# Shaping a minibinder for a bacterial DUF458 domain-containing protein

The target is a DUF458 domain-containing protein from bacteria.

Target sequence: MFEEADKKEFNSITYGQLTHKEVVFNMLNFLSEENEKGYKVIIGTDSNGHTNGKDCTEYITAILVHKVGCGGIYFWKKVVDKKAYSLKERIYKEALLSLEFAHRVMEDFSYVNVYTWPLEIHIDVGSIGETRKIINEVTGMIRGDGFEVKTKPLSFGASKVADRHT

Starting binder sequence: MSEEELIPLESNLITRYKGKLYRASAKDYLRVKNDDDTYKFTTDLVIKQGDKVTTEYAEFDVDAELSDAPYAIAFELLRKLKEILKEKNN

The two are predicted to dock like this:
């Protein structure tokens, strides 16, 4: 499933539809402006198991670049999987999608040295029952890869970013 | 008696270890039921770092409840990849 990202189409209010490279280019331009208070870069993936009430799952991956004390820019990508997945399976995929994107972004940023803050990955998942074990596993993996991680209630919802435009 | 099953699932992974970026792939798996409530998965894991390519044998368990879940299988393979990287870079 991770290789299904050949359709690397992102959306932006300002720029319309973008490729991964165009997203990185615009983030780097935004980051090149000086800001005394610095920047925060956040990646998150959310899933929606209720879309159209059918056997499908939507995954929304978003990246937010926030000027501390000012506004920010963000981009999102939606992928529809034609299979309904359990909550446990969706948690694994959300984590893997965020990790993949984060690693690609970090690689791109390393060439220009404009990024001075740790990249954060947000997992917007409730802590109910059996999912707590999986949440611990995925957060441990994310931290082991060198990223900061935030979970509910400190996390943002990637799906809410996309929904704000309707 | 014991039934091996070929699982035609391609998995592609990316991780970072000690500042280096690794990409890895598996083309398929063999799956065998264990005596407990898990399945054993085995695969040949192709690992790339820069121009370097190696192939490692990977073996790991997945809970029976998740043994048909591609994303759970991929996550356990990622965990195994990180173990392999730690062992190879002592």
């Amino acid at each position: 499933m991770f290789e299904e990202a050949d359709k690397k189409e992102f959306n932006s209010i300002t720029y319309g539809q973008l490729t991964h490279k165009e997203v990185v280019f615009n983030m780097l331009n935004f980051l090149s402006e000086e800001n005394e208070k610095g920047y925060k870069v956040i990646i998150g993936t959310d899933s929606n198991g209720h879309t159209n009430g059918k056997d499908c799952t939507e995954y929304i991956t978003a990246i937010l670049v926030h000027k501390v004390g000012c506004g920010g820019i963000y981009f999102w990508k939606k992928v529809v999987d034609k299979k309904a997945y359990s909550l446990k399976e969706r948690i694994y995929k959300e984590a893997l999608l965020s990790l993949e994107f984060a690693h690609r972004v970090m690689e791109d940023f390393s060439y220009v040295n404009v990024y001075t803050w740790p990249l954060e990955i947000h997992i917007d998942v409730g802590s109910i029952g059996e999912t707590r074990k999986i949440i611990n596993e995925v957060t441990g993996m994310i931290r082991g890869d060198g990223f900061e991680v935030k979970t509910k209630p400190l996390s943002f919802g990637a799906s809410k970013v996309a929904d704000r435009h309707t | 008696m014991s039934e091996e099953e070929l699982i035609p699932l391609e998995s592609n992974l990316i991780t970072r270890y000690k500042g280096k970026l690794y990409r890895a792939s598996a083309k398929d798996y063999l799956r065998v039921k264990n005596d407990d409530d898990t399945y054993k998965f085995t695969t040949d894991l192709v690992i790339k770092q820069g121009d370097k390519v190696t192939t490692e044998y990977a073996e790991f368990d997945v809970d029976a409840e998740l043994s048909d879940a591609p994303y759970a299988i991929a996550f356990e393979l990622l965990r195994k990849l990180k173990e392999i990287l730690k062992e190879k870079n002592n």

None of these binders has been made or tested; all structures and effects on binding are predictions.

## 1. R16→K + E65→K

In the starting binder, our first template, R16 on strand 1 hydrogen-bonds to the backbone of target H103 and rests against target M106. The binder's loop residue E65 forms a salt bridge with target K88. How would you describe the impact of making both lysine?

Negative, the prediction says, so the template stays. K16 only grazes target H103 and D145, and K65 has no steady partner. Lysine seems a poor substitute for arginine's hydrogen-bonding head, though the lost salt bridge could also explain the drop.

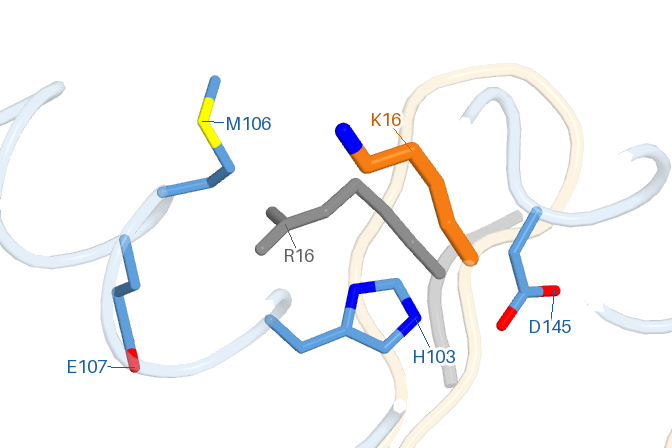
R16→K, with the old side chain in gray, the new one in orange, and target H103, M106, E107 and D145 in blue. The close-ups each come from a single predicted structure, whose polar contacts are dashed; the text follows the consensus of the predictions, so the two can differ.

## 2. I14→M + E76→Q

Binder I14, on strand 1, lies against target E100 and H103, while E76 on helix 1 sits near another acid, target E137. Does this pair of mutations compromise binding relative to the template?

No, it is a predicted improvement and becomes the template. M14 contacts target H103 and R104, and Q76 brushes target Y92 and E137. Binder R16 adds packing and a hydrogen bond with target H103, and binder R79 reaches target M141. Relief of charge repulsion is a plausible cause, but this step cannot separate the two mutations.

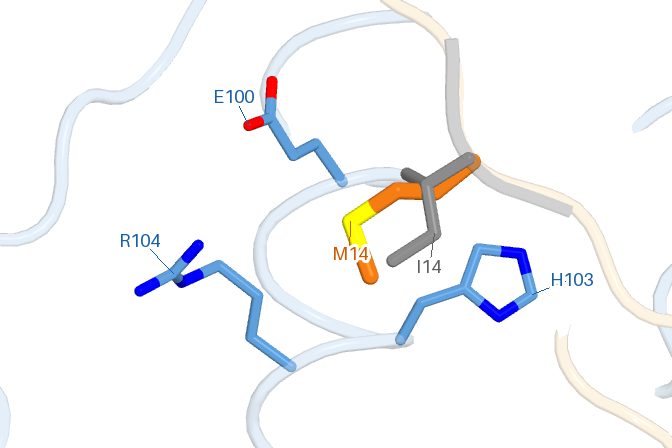
I14→M beside target E100, H103 and R104.

## 3. T15→V + K82→R

Target D145 takes a hydrogen bond from binder T15 on strand 1 and a salt bridge from binder K82 on helix 1, which also touches target M141. How should this variant rank against the template?

Below it in predicted binding, so it is dropped. R82 keeps the salt bridge and hydrogen-bonds to the backbone of target M141. V15 barely meets the target, and binder R16 loses part of its hold on target H103. Valine has threonine's shape without its hydroxyl, making the missing bond to target D145 a likely cost.

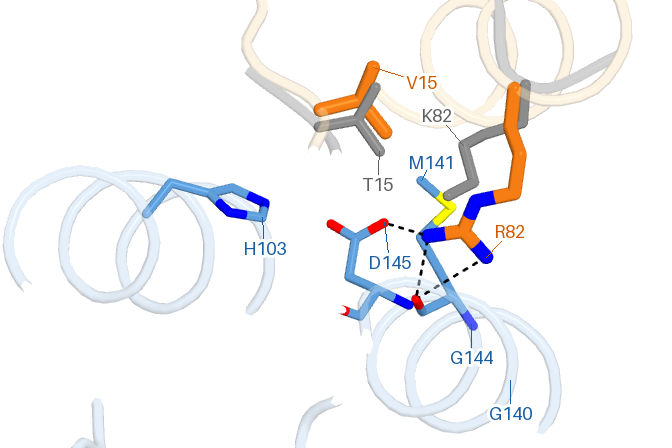
T15→V + K82→R near target H103, M141, G144 and D145.

## 4. R16→V + A69→Y

Binder R16 now hydrogen-bonds to both the backbone and the ring of target H103, and loop residue A69 touches target E89. What impact would you expect from valine and tyrosine here?

A negative one is predicted, and neither is kept. V16 still touches target H103, but its short hydrocarbon side chain cannot form those bonds. Y69 meets only target E89, so its extra bulk apparently offers no compensation.

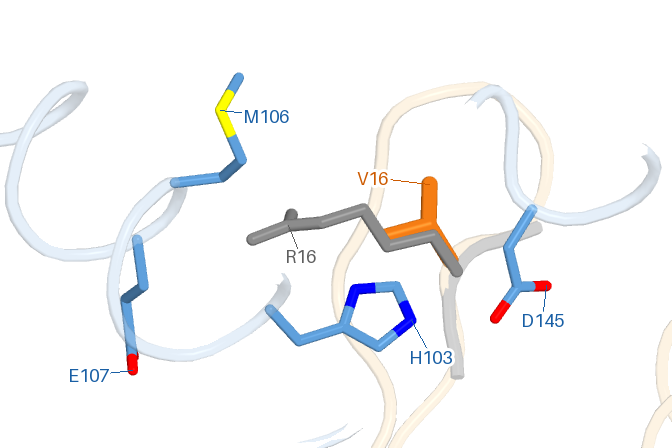
R16→V with target H103, M106, E107 and D145.

## 5. Y71→F + F75→I

On binder helix 1, Y71 contacts target Y85, Y92, K93 and L96, with a hydrogen bond to that lysine. Binder F75 nestles among target Y92, L96, E137, V138 and M141. Do these mutations compromise binding?

Yes, predicted binding suffers greatly, and the template stands. F71 loses the hydrogen bond and target L96, while I75 no longer reaches target E137 or V138. New hydrogen bonds from binder Q76 and K82 do not rescue the design. Isoleucine may underfill the space that the ring occupies, although either mutation could contribute.

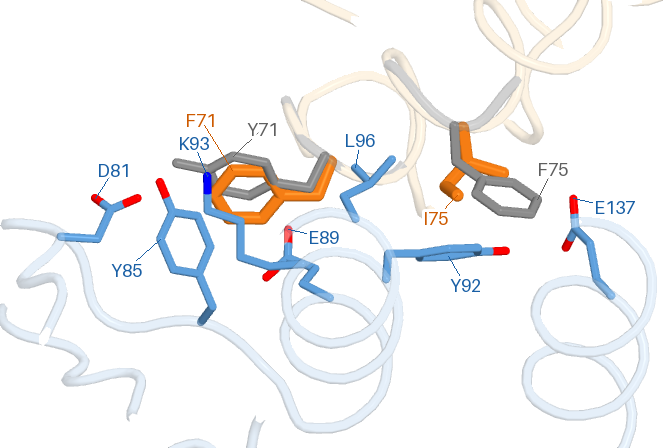
Y71→F + F75→I among target Y85, Y92, K93, L96 and E137.

## 6. L21→V + Y71→Q

Binder L21, on strand 2, leans on target H103 and E107, and Y71 spans target Y85, Y92, K93 and L96. Where should a variant with two smaller side chains rank?

Below the template in modelled binding, so it is set aside. V21 falls out of steady contact, Q71 keeps only target K93, and binder R16 loses its hydrogen bonds to target H103. Packing thins at both sites, and leucine may also help hold that histidine where binder R16 can reach it.

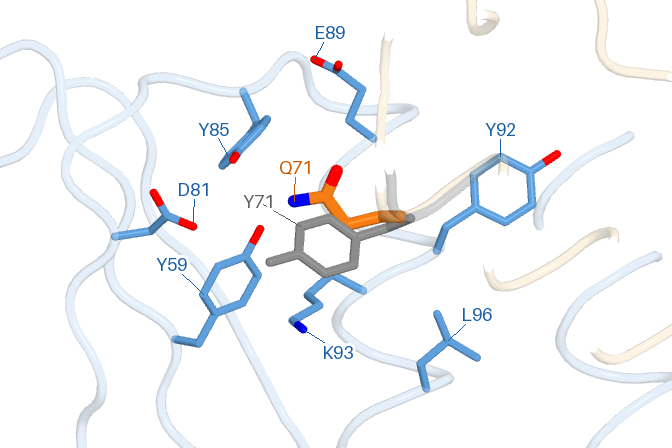
Y71→Q near target Y85, Y92, K93 and L96.

## 7. E65→Q + L78→Q

The binder's loop residue E65 pairs with target K88, and L78 on helix 1 lies against target M141. How would you describe the effect of glutamine at both positions?

Unfavorable for predicted binding; the template is unchanged. Neutral Q65 only skims target K88. Q78 still touches target M141, but binder K82 no longer does. Losing a charge pair and putting a polar amide against a greasy methionine are both plausible costs.

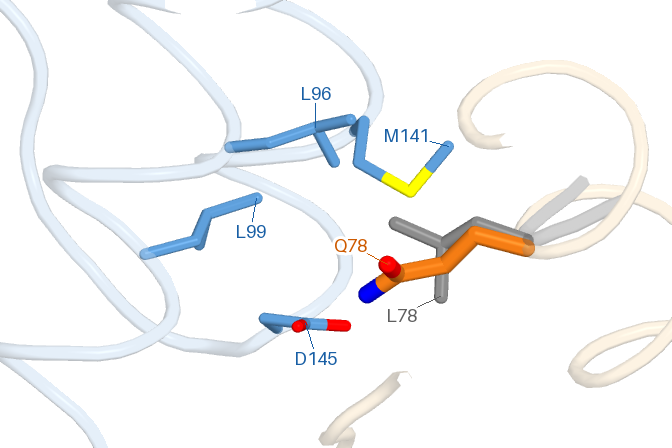
L78→Q with target L96, L99, M141 and D145.

## 8. L21→S + A69→I

Binder L21 covers target H103 and E107 from strand 2, while A69 meets target E89 from the loop. Does shrinking the first and enlarging the second compromise binding?

Yes, by a large predicted margin, and both are discarded. S21 touches only target E107, and I69 finds nothing beyond target E89. On the neighboring strand, binder T15 and R16 lose their hydrogen bonds to target D145 and H103, again suggesting that leucine supports the polar contacts around it.

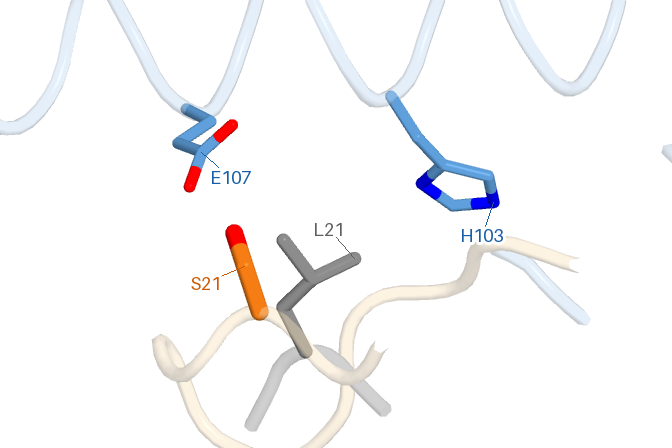
L21→S beside target H103 and E107.

## 9. Y71→H + Q76→Y

On helix 1, binder Y71 lies across the patch around target Y92 and hydrogen-bonds to target K93. Binder Q76 hardly reaches target Y92 and E137. How should this variant be ranked?

About level in predicted binding, so the template is retained. H71 contacts target Y85, E89 and K93, while Y76 rests on target Y92 and hydrogen-bonds to target E137. Binder L66 also meets target Y92, though binder R16 loses some contact with target H103. The gains and losses may simply cancel.

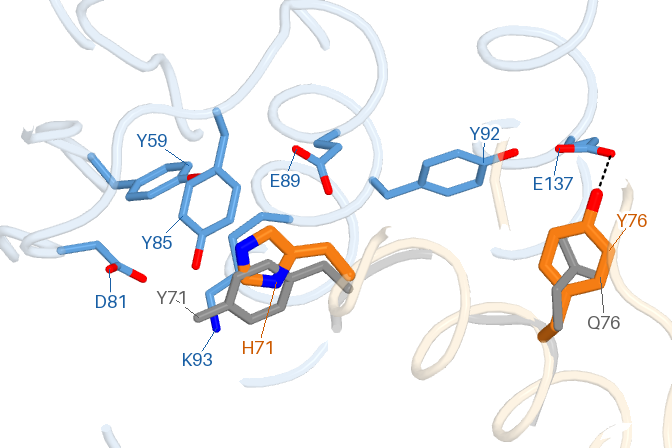
Y71→H + Q76→Y among target Y85, E89, Y92, K93 and E137.

## 10. F75→Y + L78→A

Binder F75 fits among target Y92, L96, E137, V138 and M141, and L78, a helical turn away, shares that methionine. What is the impact of adding a hydroxyl to one and trimming the other?

Strongly negative in the prediction, and the template stays. Y75 loses target L96 and V138, and A78 scarcely reaches target M141. Binder R79 loses its contacts with target E137 and M141, and binder Y71 its bond to target K93. This largely nonpolar patch may accommodate a hydroxyl poorly, while alanine probably leaves a gap.

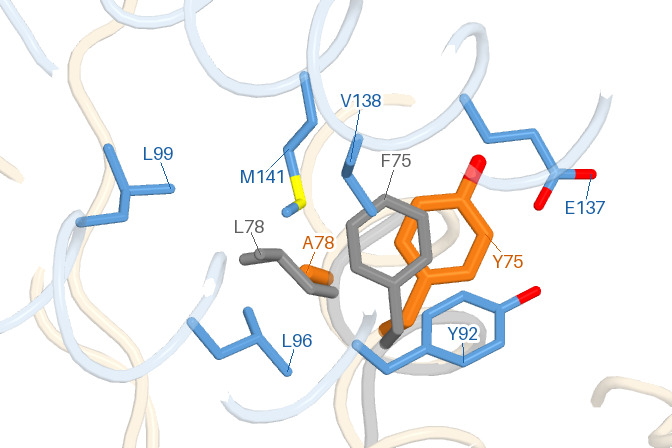
F75→Y + L78→A against target Y92, L96, E137, V138 and M141.

## 11. A69→S + Y71→P

Binder A69 touches target E89 from the loop leading into helix 1. Early in that helix, Y71 contacts target Y85, Y92, K93 and L96. Do serine and proline compromise binding here?

No, predicted binding improves, and this becomes the template. S69 adds a hydrogen bond to target E89. P71 still meets target Y85, Y92 and K93, although tyrosine's hydrogen bond is gone. Proline often suits a helix's first turn and serine often caps a helix, so the pair may steady this segment as well as supply a new bond.

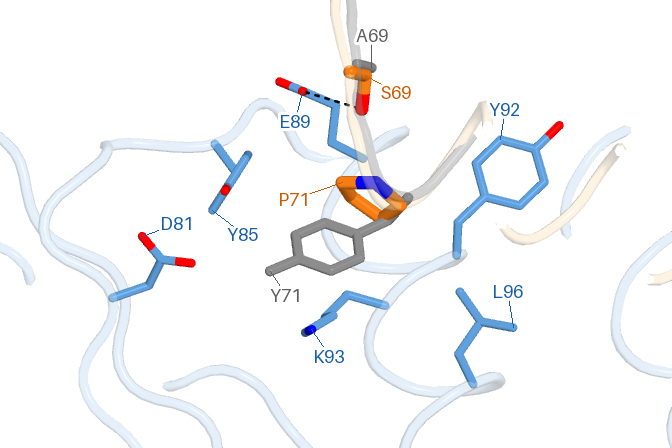
A69→S + Y71→P near target Y85, E89, Y92, K93 and L96.

## 12. L21→H + S69→Y

Binder L21 on strand 2 contacts target H103 and E107, and loop residue S69 hydrogen-bonds to target E89. Where does a variant with rings at both positions rank?

Far below the template in computed binding, so it is dropped. H21 touches target M106 and E107 but leaves target H103, to which binder R16 also loses its hydrogen bonds. Y69 contacts target Y85 and E89, bonding to the latter's backbone and to target Y59. These additions apparently cannot offset the disruption around the target's histidine, the loss of serine, or both.

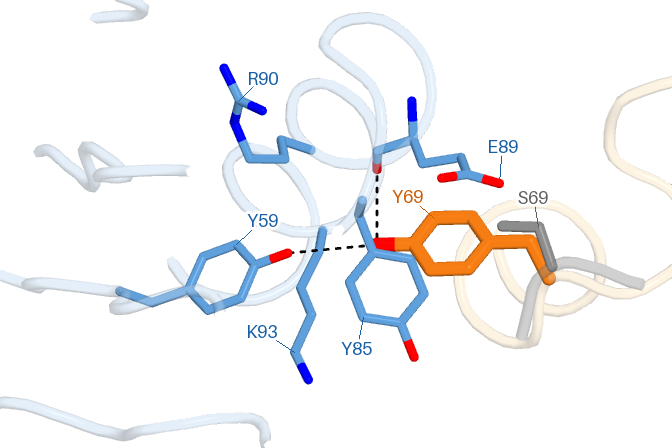
S69→Y with target Y59, Y85, E89, R90 and K93.

## 13. L21→F + R23→A

On binder strand 2, L21 lies against target H103 and E107, and R23 forms a salt bridge with that glutamate. How would you describe the impact of these mutations?

Negative, according to the prediction, and neither carries forward. F21 touches only target E107, A23 has no lasting contact, and binder R16 again loses its bonds to target H103. The missing salt bridge probably matters, and hydrophobic bulk alone does not seem to reproduce leucine's fit.

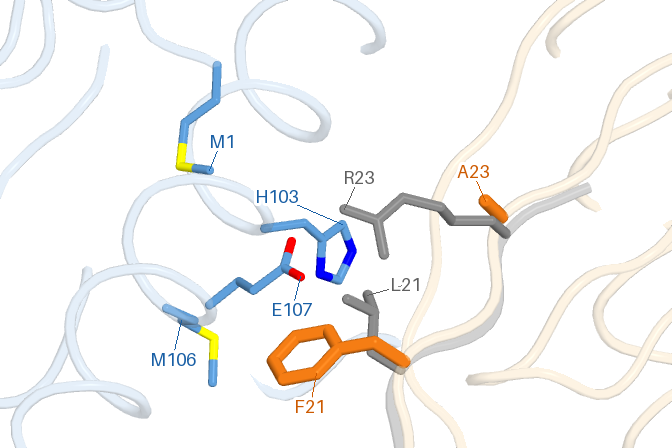
L21→F + R23→A near target H103, M106 and E107.

## 14. A72→I + K82→F

On helix 1, binder A72 sits against target Y92. Binder K82 touches target M141, bonds to the backbone of target G144 and pairs with target D145. Does placing large hydrophobic residues here compromise binding?

Yes, the predicted loss is large, and the template holds. F82 only grazes target G144 and D145. I72 contacts target E89 and Y92, but binder P71, E65 and R16 lose target Y92, K88 and M106, respectively. Phenylalanine cannot replace lysine's polar bonds, and isoleucine may crowd a close-fitting spot.

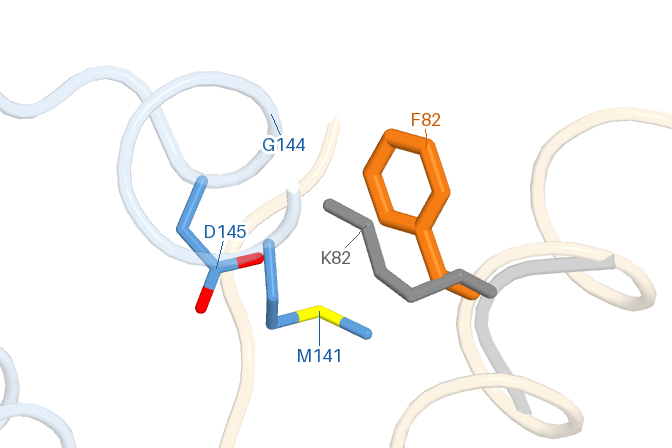
K82→F beside target M141, G144 and D145.

## 15. P71→F + R79→L

Binder P71 meets target Y85, Y92 and K93. Farther along helix 1, R79 forms a salt bridge with target E137 and touches target M141. How should this variant rank against the template?

Roughly level in predicted binding, so nothing is adopted. F71 keeps proline's partners and adds target E89. L79 retains target M141 but loses the salt bridge, while binder Q76 gains a hydrogen bond to target E137. Both positions appear tolerant, which hints that F75→I is the costlier mutation in step 5.

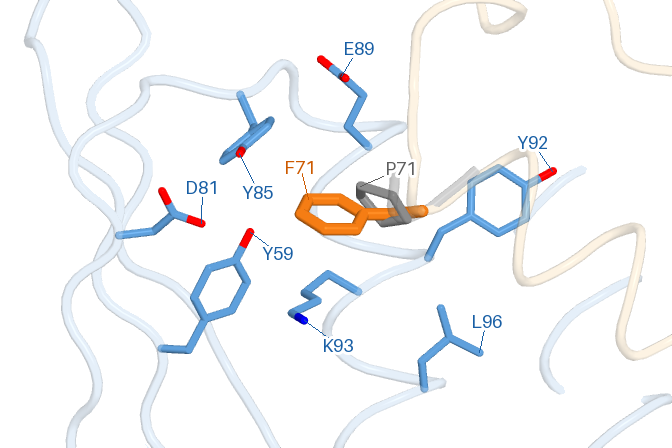
P71→F among target Y85, E89, Y92 and K93.

## 16. E65→S + K82→E

The binder's loop residue E65 pairs with target K88, while K82 on helix 1 pairs with target D145 and contacts target M141 and G144. What is the impact of removing one charge and reversing the other?

Sharply negative for predicted binding; the template remains. S65 has no steady partner. E82 still touches target M141 but brings a negative charge close to target D145. Losing both salt bridges and adding repulsion probably explains the size of the drop.

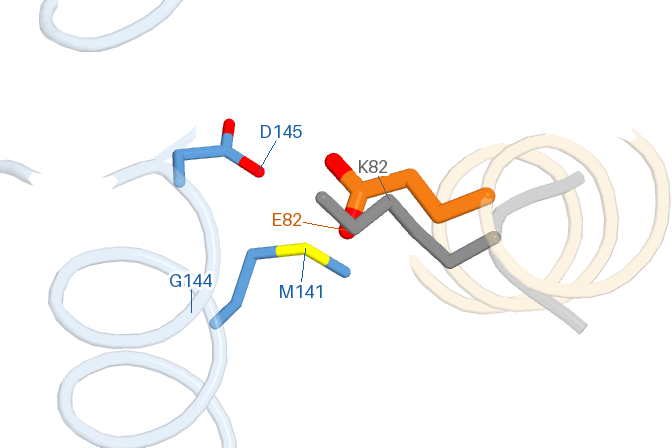
K82→E with target M141, G144 and D145.

## 17. M14→I + Q76→N

Binder M14 on strand 1 contacts target H103 and R104, and Q76 on helix 1 brushes target Y92 and E137. Does restoring isoleucine while shortening the amide compromise binding?

No, predicted binding roughly matches that of the template, which is kept. I14 returns to target E100 and H103, and N76 makes no steady contact. Binder R16 and R79 slip off target M106 and M141, respectively. With isoleucine apparently acceptable, the gain in step 2 may owe more to removing the acid at binder position 76.

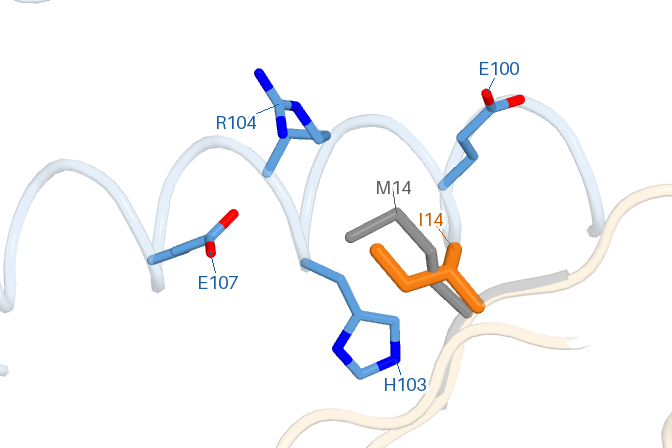
M14→I near target E100, H103, R104 and E107.

## 18. A58→V + S69→D

Binder A58, on strand 5, has no steady contact with the target, while loop residue S69 hydrogen-bonds to target E89. Where should this variant rank?

Far below the template in predicted binding, so it is discarded. D69 still touches target E89, but the hydrogen bond gives way to neighboring negative charges, a likely penalty. V58 remains off the interface, so contacts cannot explain any part it plays.

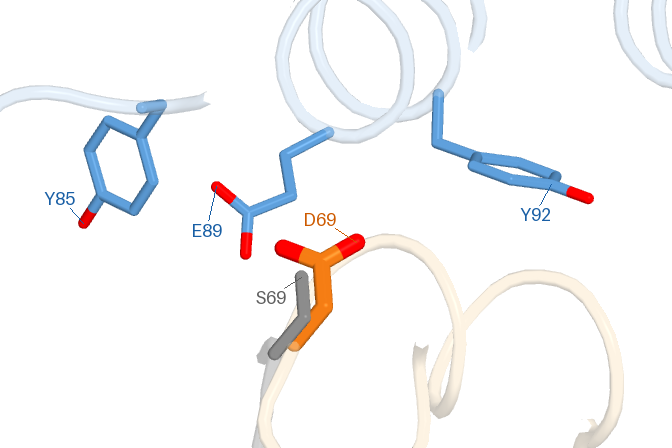
S69→D beside target Y85, E89 and Y92.

## The best design

The template from step 11 is the best overall, carrying I14→M + A69→S + Y71→P + E76→Q. Its predicted binding ranks far above that of the starting binder, and its interface is modelled with confidence.

Final binder sequence: MSEEELIPLESNLMTRYKGKLYRASAKDYLRVKNDDDTYKFTTDLVIKQGDKVTTEYAEFDVDAELSDSPPAIAFQLLRKLKEILKEKNN

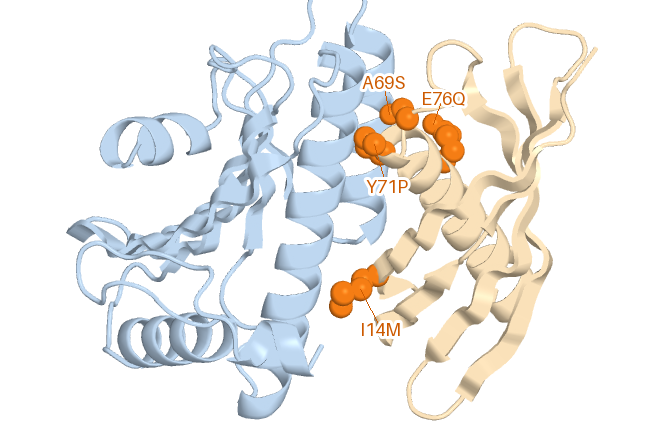
The final complex, with the target in pale blue, the binder in pale orange and the side chains that differ from the start as orange spheres.

## What this target wants from a binder

Every step changes two residues, so preferences at single positions are inferences. The predictions favor a nonpolar center on binder helix 1: phenylalanine at 75 among target Y92, L96, V138 and M141, leucine at 78 against target M141, and a small alanine at 72 against target Y92.

Around that center they favor complementary charges, with binder E65 facing target K88, binder R23 facing target E107, and binder K82 facing target D145. On the binder's strands, they favor threonine at 15 to hydrogen-bond with target D145, and arginine at 16 with leucine at 21 to hold target H103. At binder position 69, serine's small hydroxyl suits target E89.

Other binder positions look more permissive. Position 71 accepts proline or several aromatic rings, 14 takes methionine or isoleucine, 76 takes various neutral residues, and 79 can take leucine, at least alongside F71.

The predictions disfavor acids at binder positions 69, 76 and 82, which face target E89, E137 and D145. They also argue against bulk at binder positions 69 and 72, and against replacing binder R16, L21 or F75, even with chemically similar residues.